# Mutating a minibinder against the Helicobacter pylori Lon N-terminal domain

The binder covers a surface of the N-terminal domain of Helicobacter pylori Lon protease where largely hydrophobic strands, edged by basic residues, lie beside a patch of helices and loops.

Target sequence: LPLLVEEDTFLYPFMIAPIFLQNNASIKAVAYAKNNKSLVFIACQKDKLNDNEAPYYDVGVIGSVMREANMPNGRVKLLFNGIAKGRILEPAKENEQGFLEAQISPIEYLEYDKENIQAIVEVLKEKVITLANVSSLFPPDLIKALEDNDDPNRIADLIAAALHLKKDQAYSLFANNNTEQRLLDLIDIVIEET

Starting minibinder, 72 residues: SFLDFLHQLEVLFLVLPLSKNPKKLLKRYYKKFKKYKKENPDDTSEEVKKAKELIDMYFWYLEVKYFEDEDN

All structures and outcomes here are computed, and none has been confirmed by experiment. Mutations are always in the binder, and target residues are marked as such.

1. L18I and W60F change a leucine touching target R154 and L158 and a tryptophan spread over target R67, E68, A69, K77 and L79. The variant ranks about level with the start and is not kept. I18 shifts to target A145, while F60 covers the same residues as tryptophan, suggesting that the larger ring is dispensable.

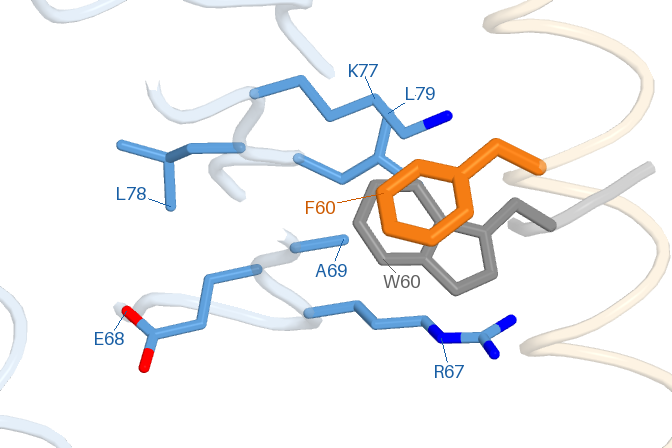
W60F is shown near target R67, K77 and L79, with the old side chain gray, the new one orange and target residues blue. Each close-up shows one of several predicted models, with close polar atoms joined by dashes; only those that persist from model to model count as bonds in the text.

2. H7F, L18D, M57D and E63Y replace residues that meet, respectively, the target's S136 backbone, R154 and L158, P18 and L79, and R67. Predicted affinity is essentially unchanged, so the start stays. D18 and D57 form salt bridges with target R154 and K77, perhaps offsetting the bridge to target R67 lost with E63.

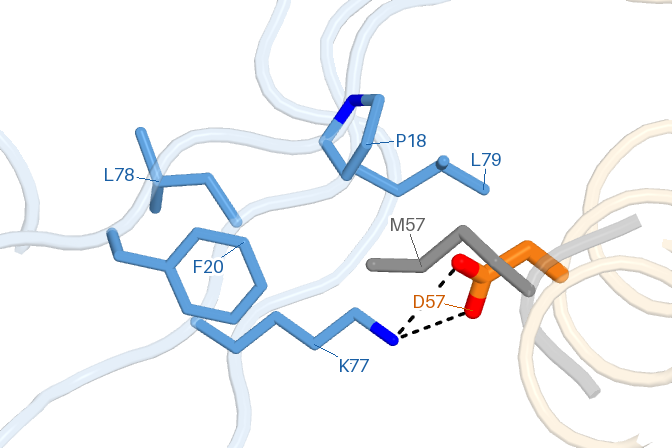
M57D is shown near target P18, K77 and L79.

3. H7Y and L18E alter the histidine hydrogen-bonded to the target S136 backbone and the leucine against target R154 and L158. Predicted affinity decreases. Y7 touches target H164 and E18 pairs with target R154, but binder P17 leaves target F14 and M15, a loss the new salt bridge may not repay.

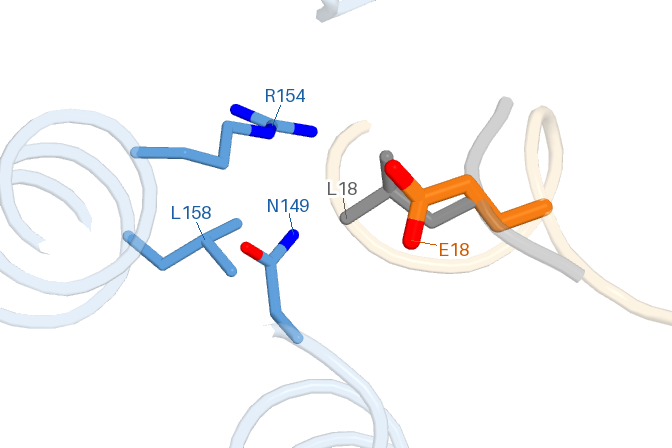
L18E is shown with target N149, R154 and L158.

4. Q8H, W60M and D69N change a glutamine against target P139, the tryptophan on the target's strands and an aspartate outside the interface. This variant ranks better and becomes the best design so far. H8 still touches target P139, M60 keeps target R67 and L79, and binder V15 reaches target A145. These contacts do not clearly explain the gain.

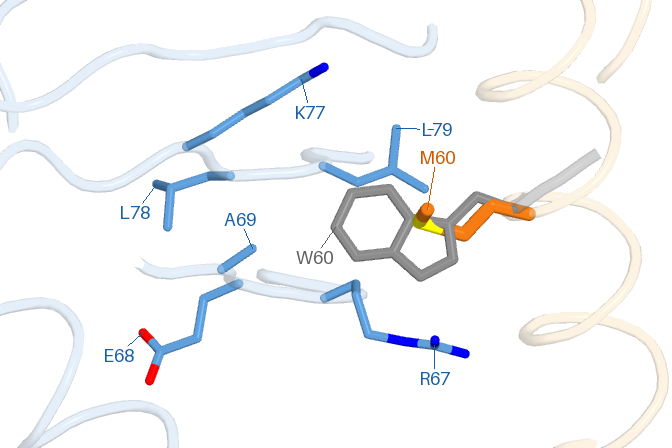
W60M is shown beside target R67, K77 and L79.

5. H7F, H8E, L14F and L18D all lie in helix 1, where the histidines sit near target P139 and both leucines touch target F14 and L158. Predicted affinity is far lower. Binder F14 lies against target M15, L158 and A161, and D18 pairs with target R154, but binder F13 stops packing against target I16. Added bulk may displace the helix.

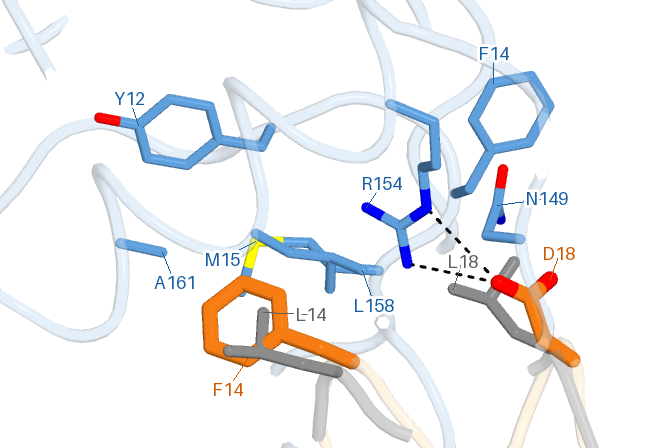
L14F and L18D are shown among target M15, R154, L158 and A161.

6. F13W, V15Y and L25H replace a ring on target I16, A17 and P18, a valine on target D141, L142 and A145, and a leucine grazing target D141. The result scores far below the best design so far. H25 hydrogen-bonds to target D141, but W13 loses the backbone hydrogen bond that F13 makes with target I16. The larger side chains probably fit poorly.

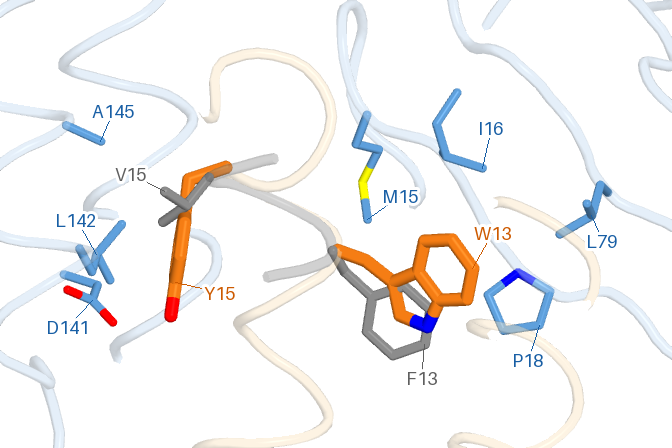
F13W and V15Y are shown with target I16, P18, D141 and L142.

7. F13N and Y29N exchange the rings on target I16 and D141, respectively, for small amides. The variant is predicted to bind worse. N13 hydrogen-bonds to the target I16 backbone but leaves target A17 and P18, and N29 has no lasting partner. Hydrogen bonding seems a poor substitute for the lost packing.

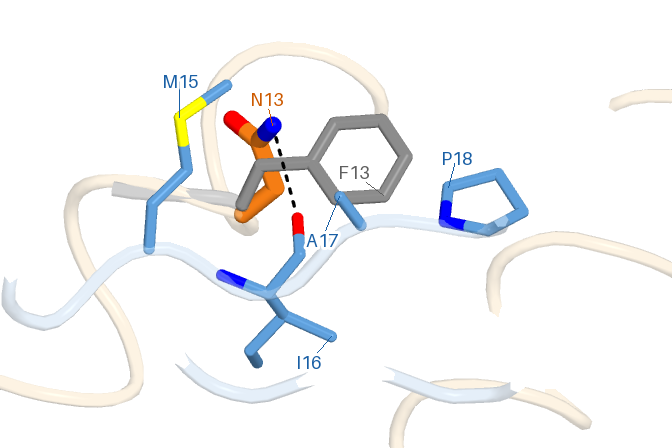
F13N is shown along target M15, I16, A17 and P18.

8. L12M, Y58L, Y66E and F67E change a leucine grazing target I16, a tyrosine resting on it, and two aromatics without stable target contacts. Predicted affinity increases, and all four mutations are carried forward. Binder E67 forms a salt bridge with target R67, and binder D4 gains a hydrogen bond to target S136. Charge complementarity plausibly helps, although no mutation is tested alone.

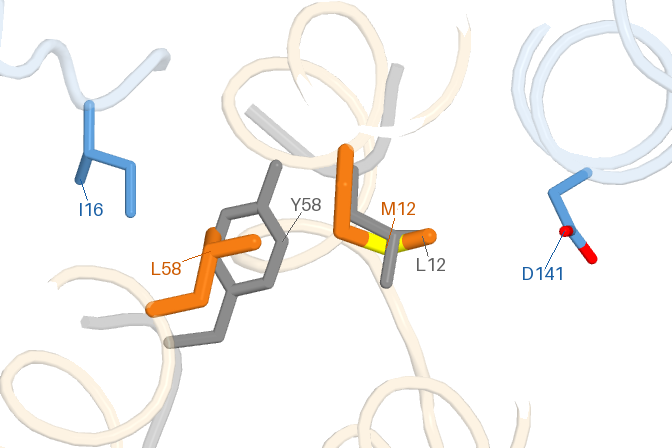
Y58L and L12M are shown with target I16 and D141.

9. Y61W and V64I enlarge a tyrosine on target I16, M66 and L79 and a valine on target M66 and R67. The pair ranks worse than variant 8. Both keep their partners, while the distant binder D4 loses target S136, so the extra volume may shift the whole binder.

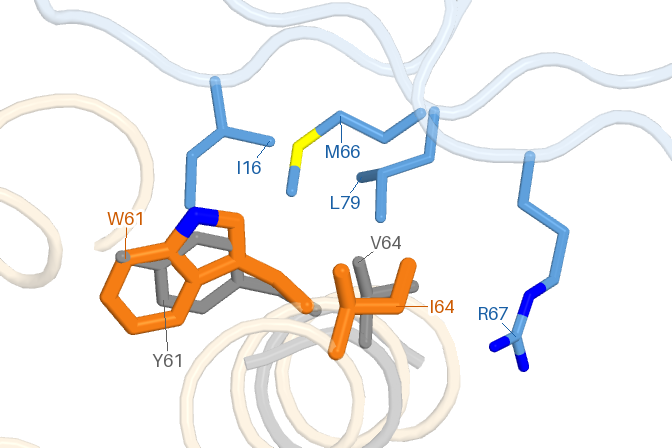
Y61W and V64I are shown against target I16, M66, R67 and L79.

10. F13E, R28H, M60E and Y61F alter both rings on target I16, the arginine paired with target D141, and the methionine on target R67 and L79. Predicted affinity is lower. E60 gains a salt bridge to target R67, but H28 loses its partner and E13 retains only the backbone hydrogen bond. A carboxylate probably suits the nonpolar patch around target I16 poorly.

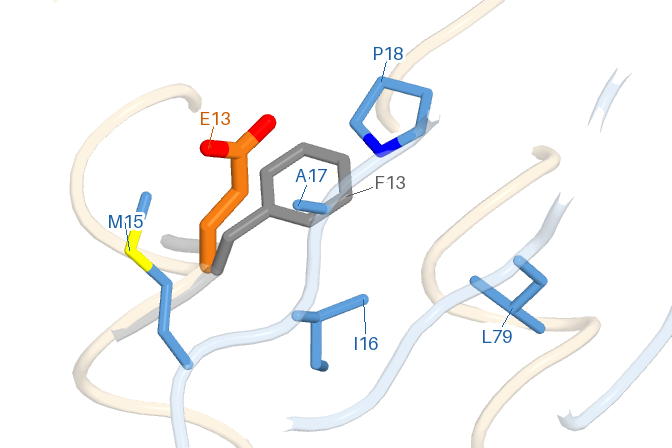
F13E is shown near target I16, A17 and P18.

11. L14F, R28H, M57L and Y61I change residues touching, respectively, the target's M15 and A161; D141; P18, F20 and L79; and I16, M66 and L79. Predicted affinity decreases sharply. Binder F14 keeps the leucine's partners, but H28 loses the salt bridge, I61 misses target M66, and the unmutated F13 detaches from target I16. As in variant 5, a ring at position 14 may dislodge its neighbor.

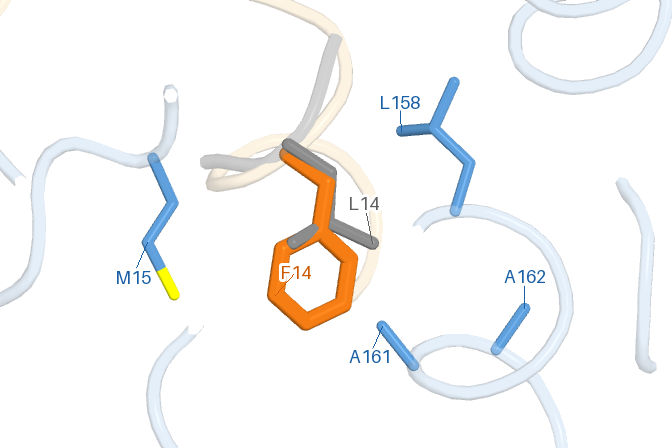
L14F is shown beside target M15, L158, A161 and A162.

12. H8Y, F13M, M57Y and Y61V replace the histidine on target S136 and P139 and three residues covering the strands around target I16, P18 and L79. This combination ranks far worse. Y57 hydrogen-bonds to the backbone of target A17 and L78, but M13 leaves target A17 and P18, and V61 leaves target M66. Losing the rings at 13 and 61 likely outweighs the new bonds.

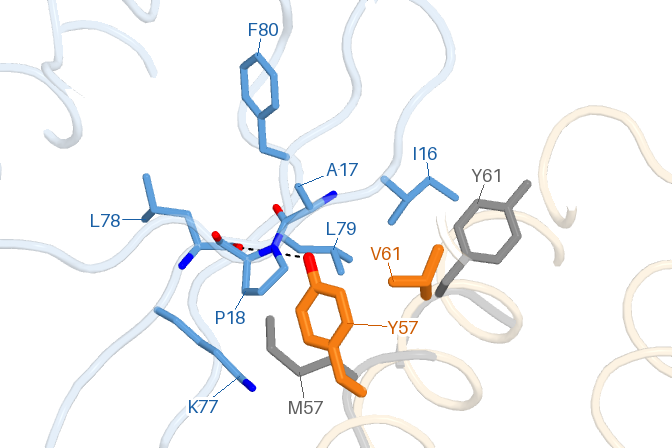
M57Y and Y61V are shown over target I16, A17, P18, L78 and L79.

13. L54I and V64K change a leucine on target P18 and the valine on target M66 and R67. Predicted affinity hardly moves, and neither is kept. I54 loses contact while K64 still touches target M66, suggesting some tolerance at both positions.

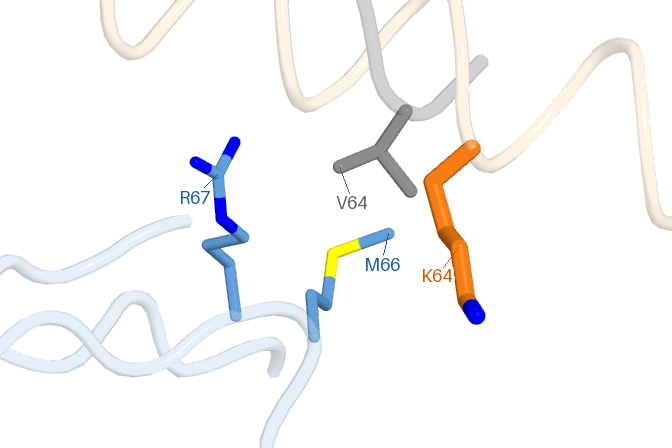
V64K is shown next to target M66 and R67.

14. H8Y, V15N, R28K and Y61F alter the histidine on target P139, the valine on target D141, L142 and A145, the arginine paired with target D141, and the tyrosine on the strands. The variant is predicted to bind far worse. F61 keeps the tyrosine's partners, but N15 trades its packing for a hydrogen bond to the target D141 backbone, and K28 forms no salt bridge. Disruption around target D141 is a plausible cause.

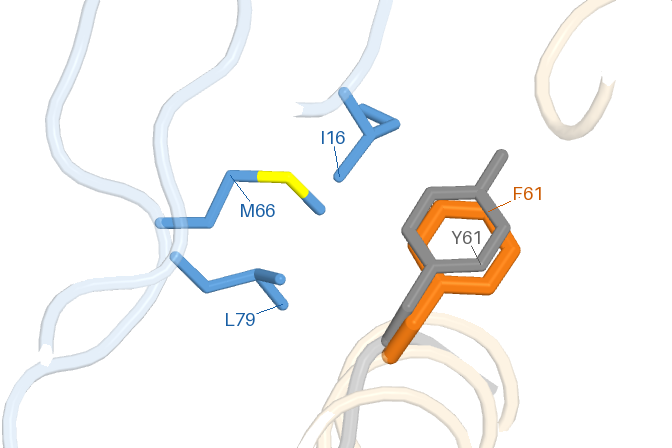
Y61F is shown against target I16, M66 and L79.

15. H7Y, H8Q, M60F and Y61W replace histidines hydrogen-bonded to target loop residues S136, L137 and H164, and two residues sharing target L79. The design scores below variant 8. Y7 contacts the loops broadly and F60 adds target K77, yet binder F13 loses its backbone bond to target I16. Y61W also appears in variant 9, making its bulk a suspect.

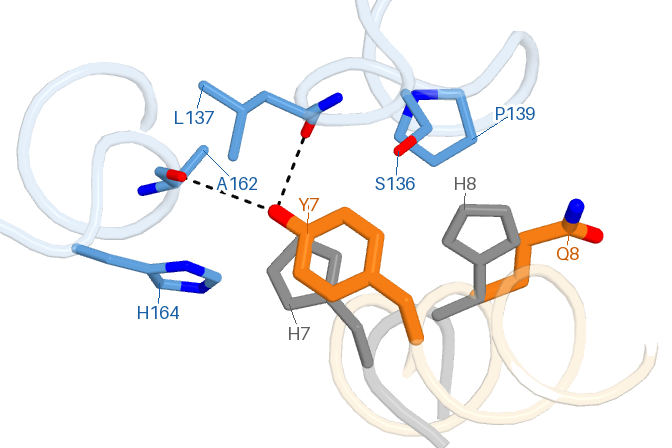
H7Y and H8Q are shown among target S136, L137, P139 and H164.

16. H7I, E53M, M57Y and M60W change the histidine on target L137 and H164, a glutamate paired with target K77, and both methionines on target L79. The ranking is about the same, so variant 8 stays. Y57 and W60 cover more of the strands, perhaps balancing the polar bonds lost at positions 7 and 53.

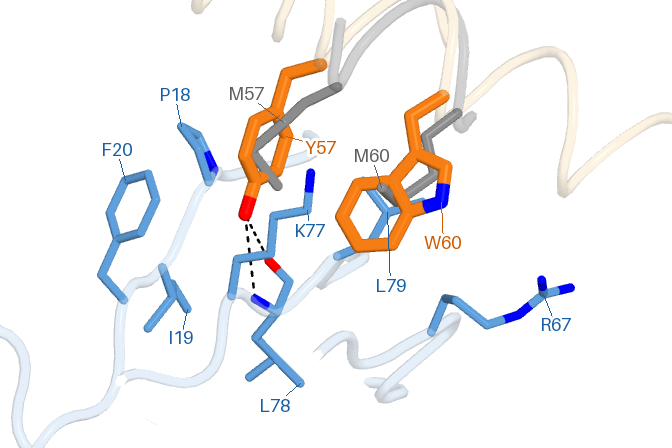
M57Y and M60W are shown over target P18, F20, R67, K77 and L79.

17. L14A and V64I shorten the leucine on target M15 and A161 and enlarge the valine on target M66 and R67. Predicted affinity is slightly higher, and both are kept. A14 still touches target M15, I64 keeps the valine's partners, and binder H7 and V11 reach target A162. A smaller residue 14 may let helix 1 settle closer, though its effect is not isolated.

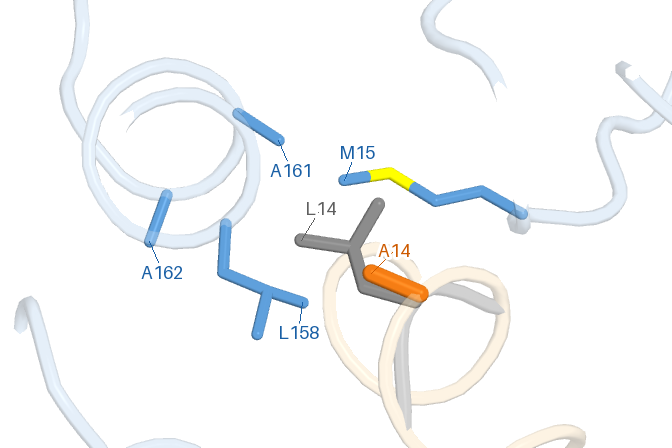
L14A is shown with target M15, L158, A161 and A162.

18. E10K, L18I, L26I and K32E change the leucine on target L158 and three residues with no persistent target contact. The variant scores about level with variant 17 and is set aside. I18 again moves to target A145, and the others stay off the target, which may explain why so little changes.

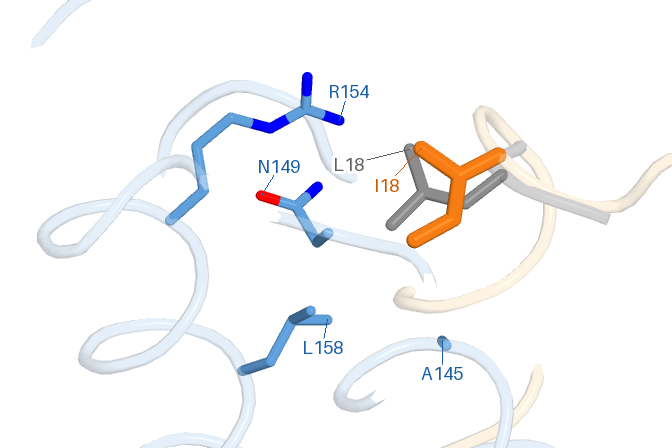
L18I is shown near target A145, R154 and L158.

Variant 17 is the best overall and ranks far better than the start, with a confidently predicted interface. It carries Q8H, L12M, L14A, Y58L, W60M, V64I, Y66E, F67E and D69N.

Final sequence: SFLDFLHHLEVMFAVLPLSKNPKKLLKRYYKKFKKYKKENPDDTSEEVKKAKELIDMLFMYLEIKEEENEDN

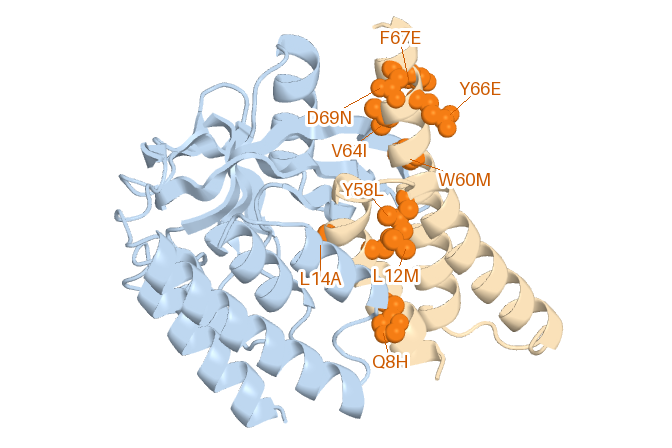
The final complex is shown with the target pale blue, the binder pale orange and side chains that differ from the start as orange spheres.

The predictions favor a binder that covers the target's hydrophobic strands with F13 and Y61, with F13 also bonding backbone to backbone with target I16. Every variant replacing either ranks worse, although always alongside other mutations. Positions 57, 60 and 64 extend this cover and accept more variety; the best design uses two methionines and an isoleucine.

Against the target's helices, the predictions favor compact nonpolar residues at 14 and 15, with R28 and Y29 holding target D141. Histidines at 7 and 8 hydrogen-bond to the target's loops, while E53 and E67 complement target K77 and R67. They disfavor aromatic bulk at 14 or 15, tryptophan at 13 or 61, and trading the packing at 13 or 15 for polar contacts.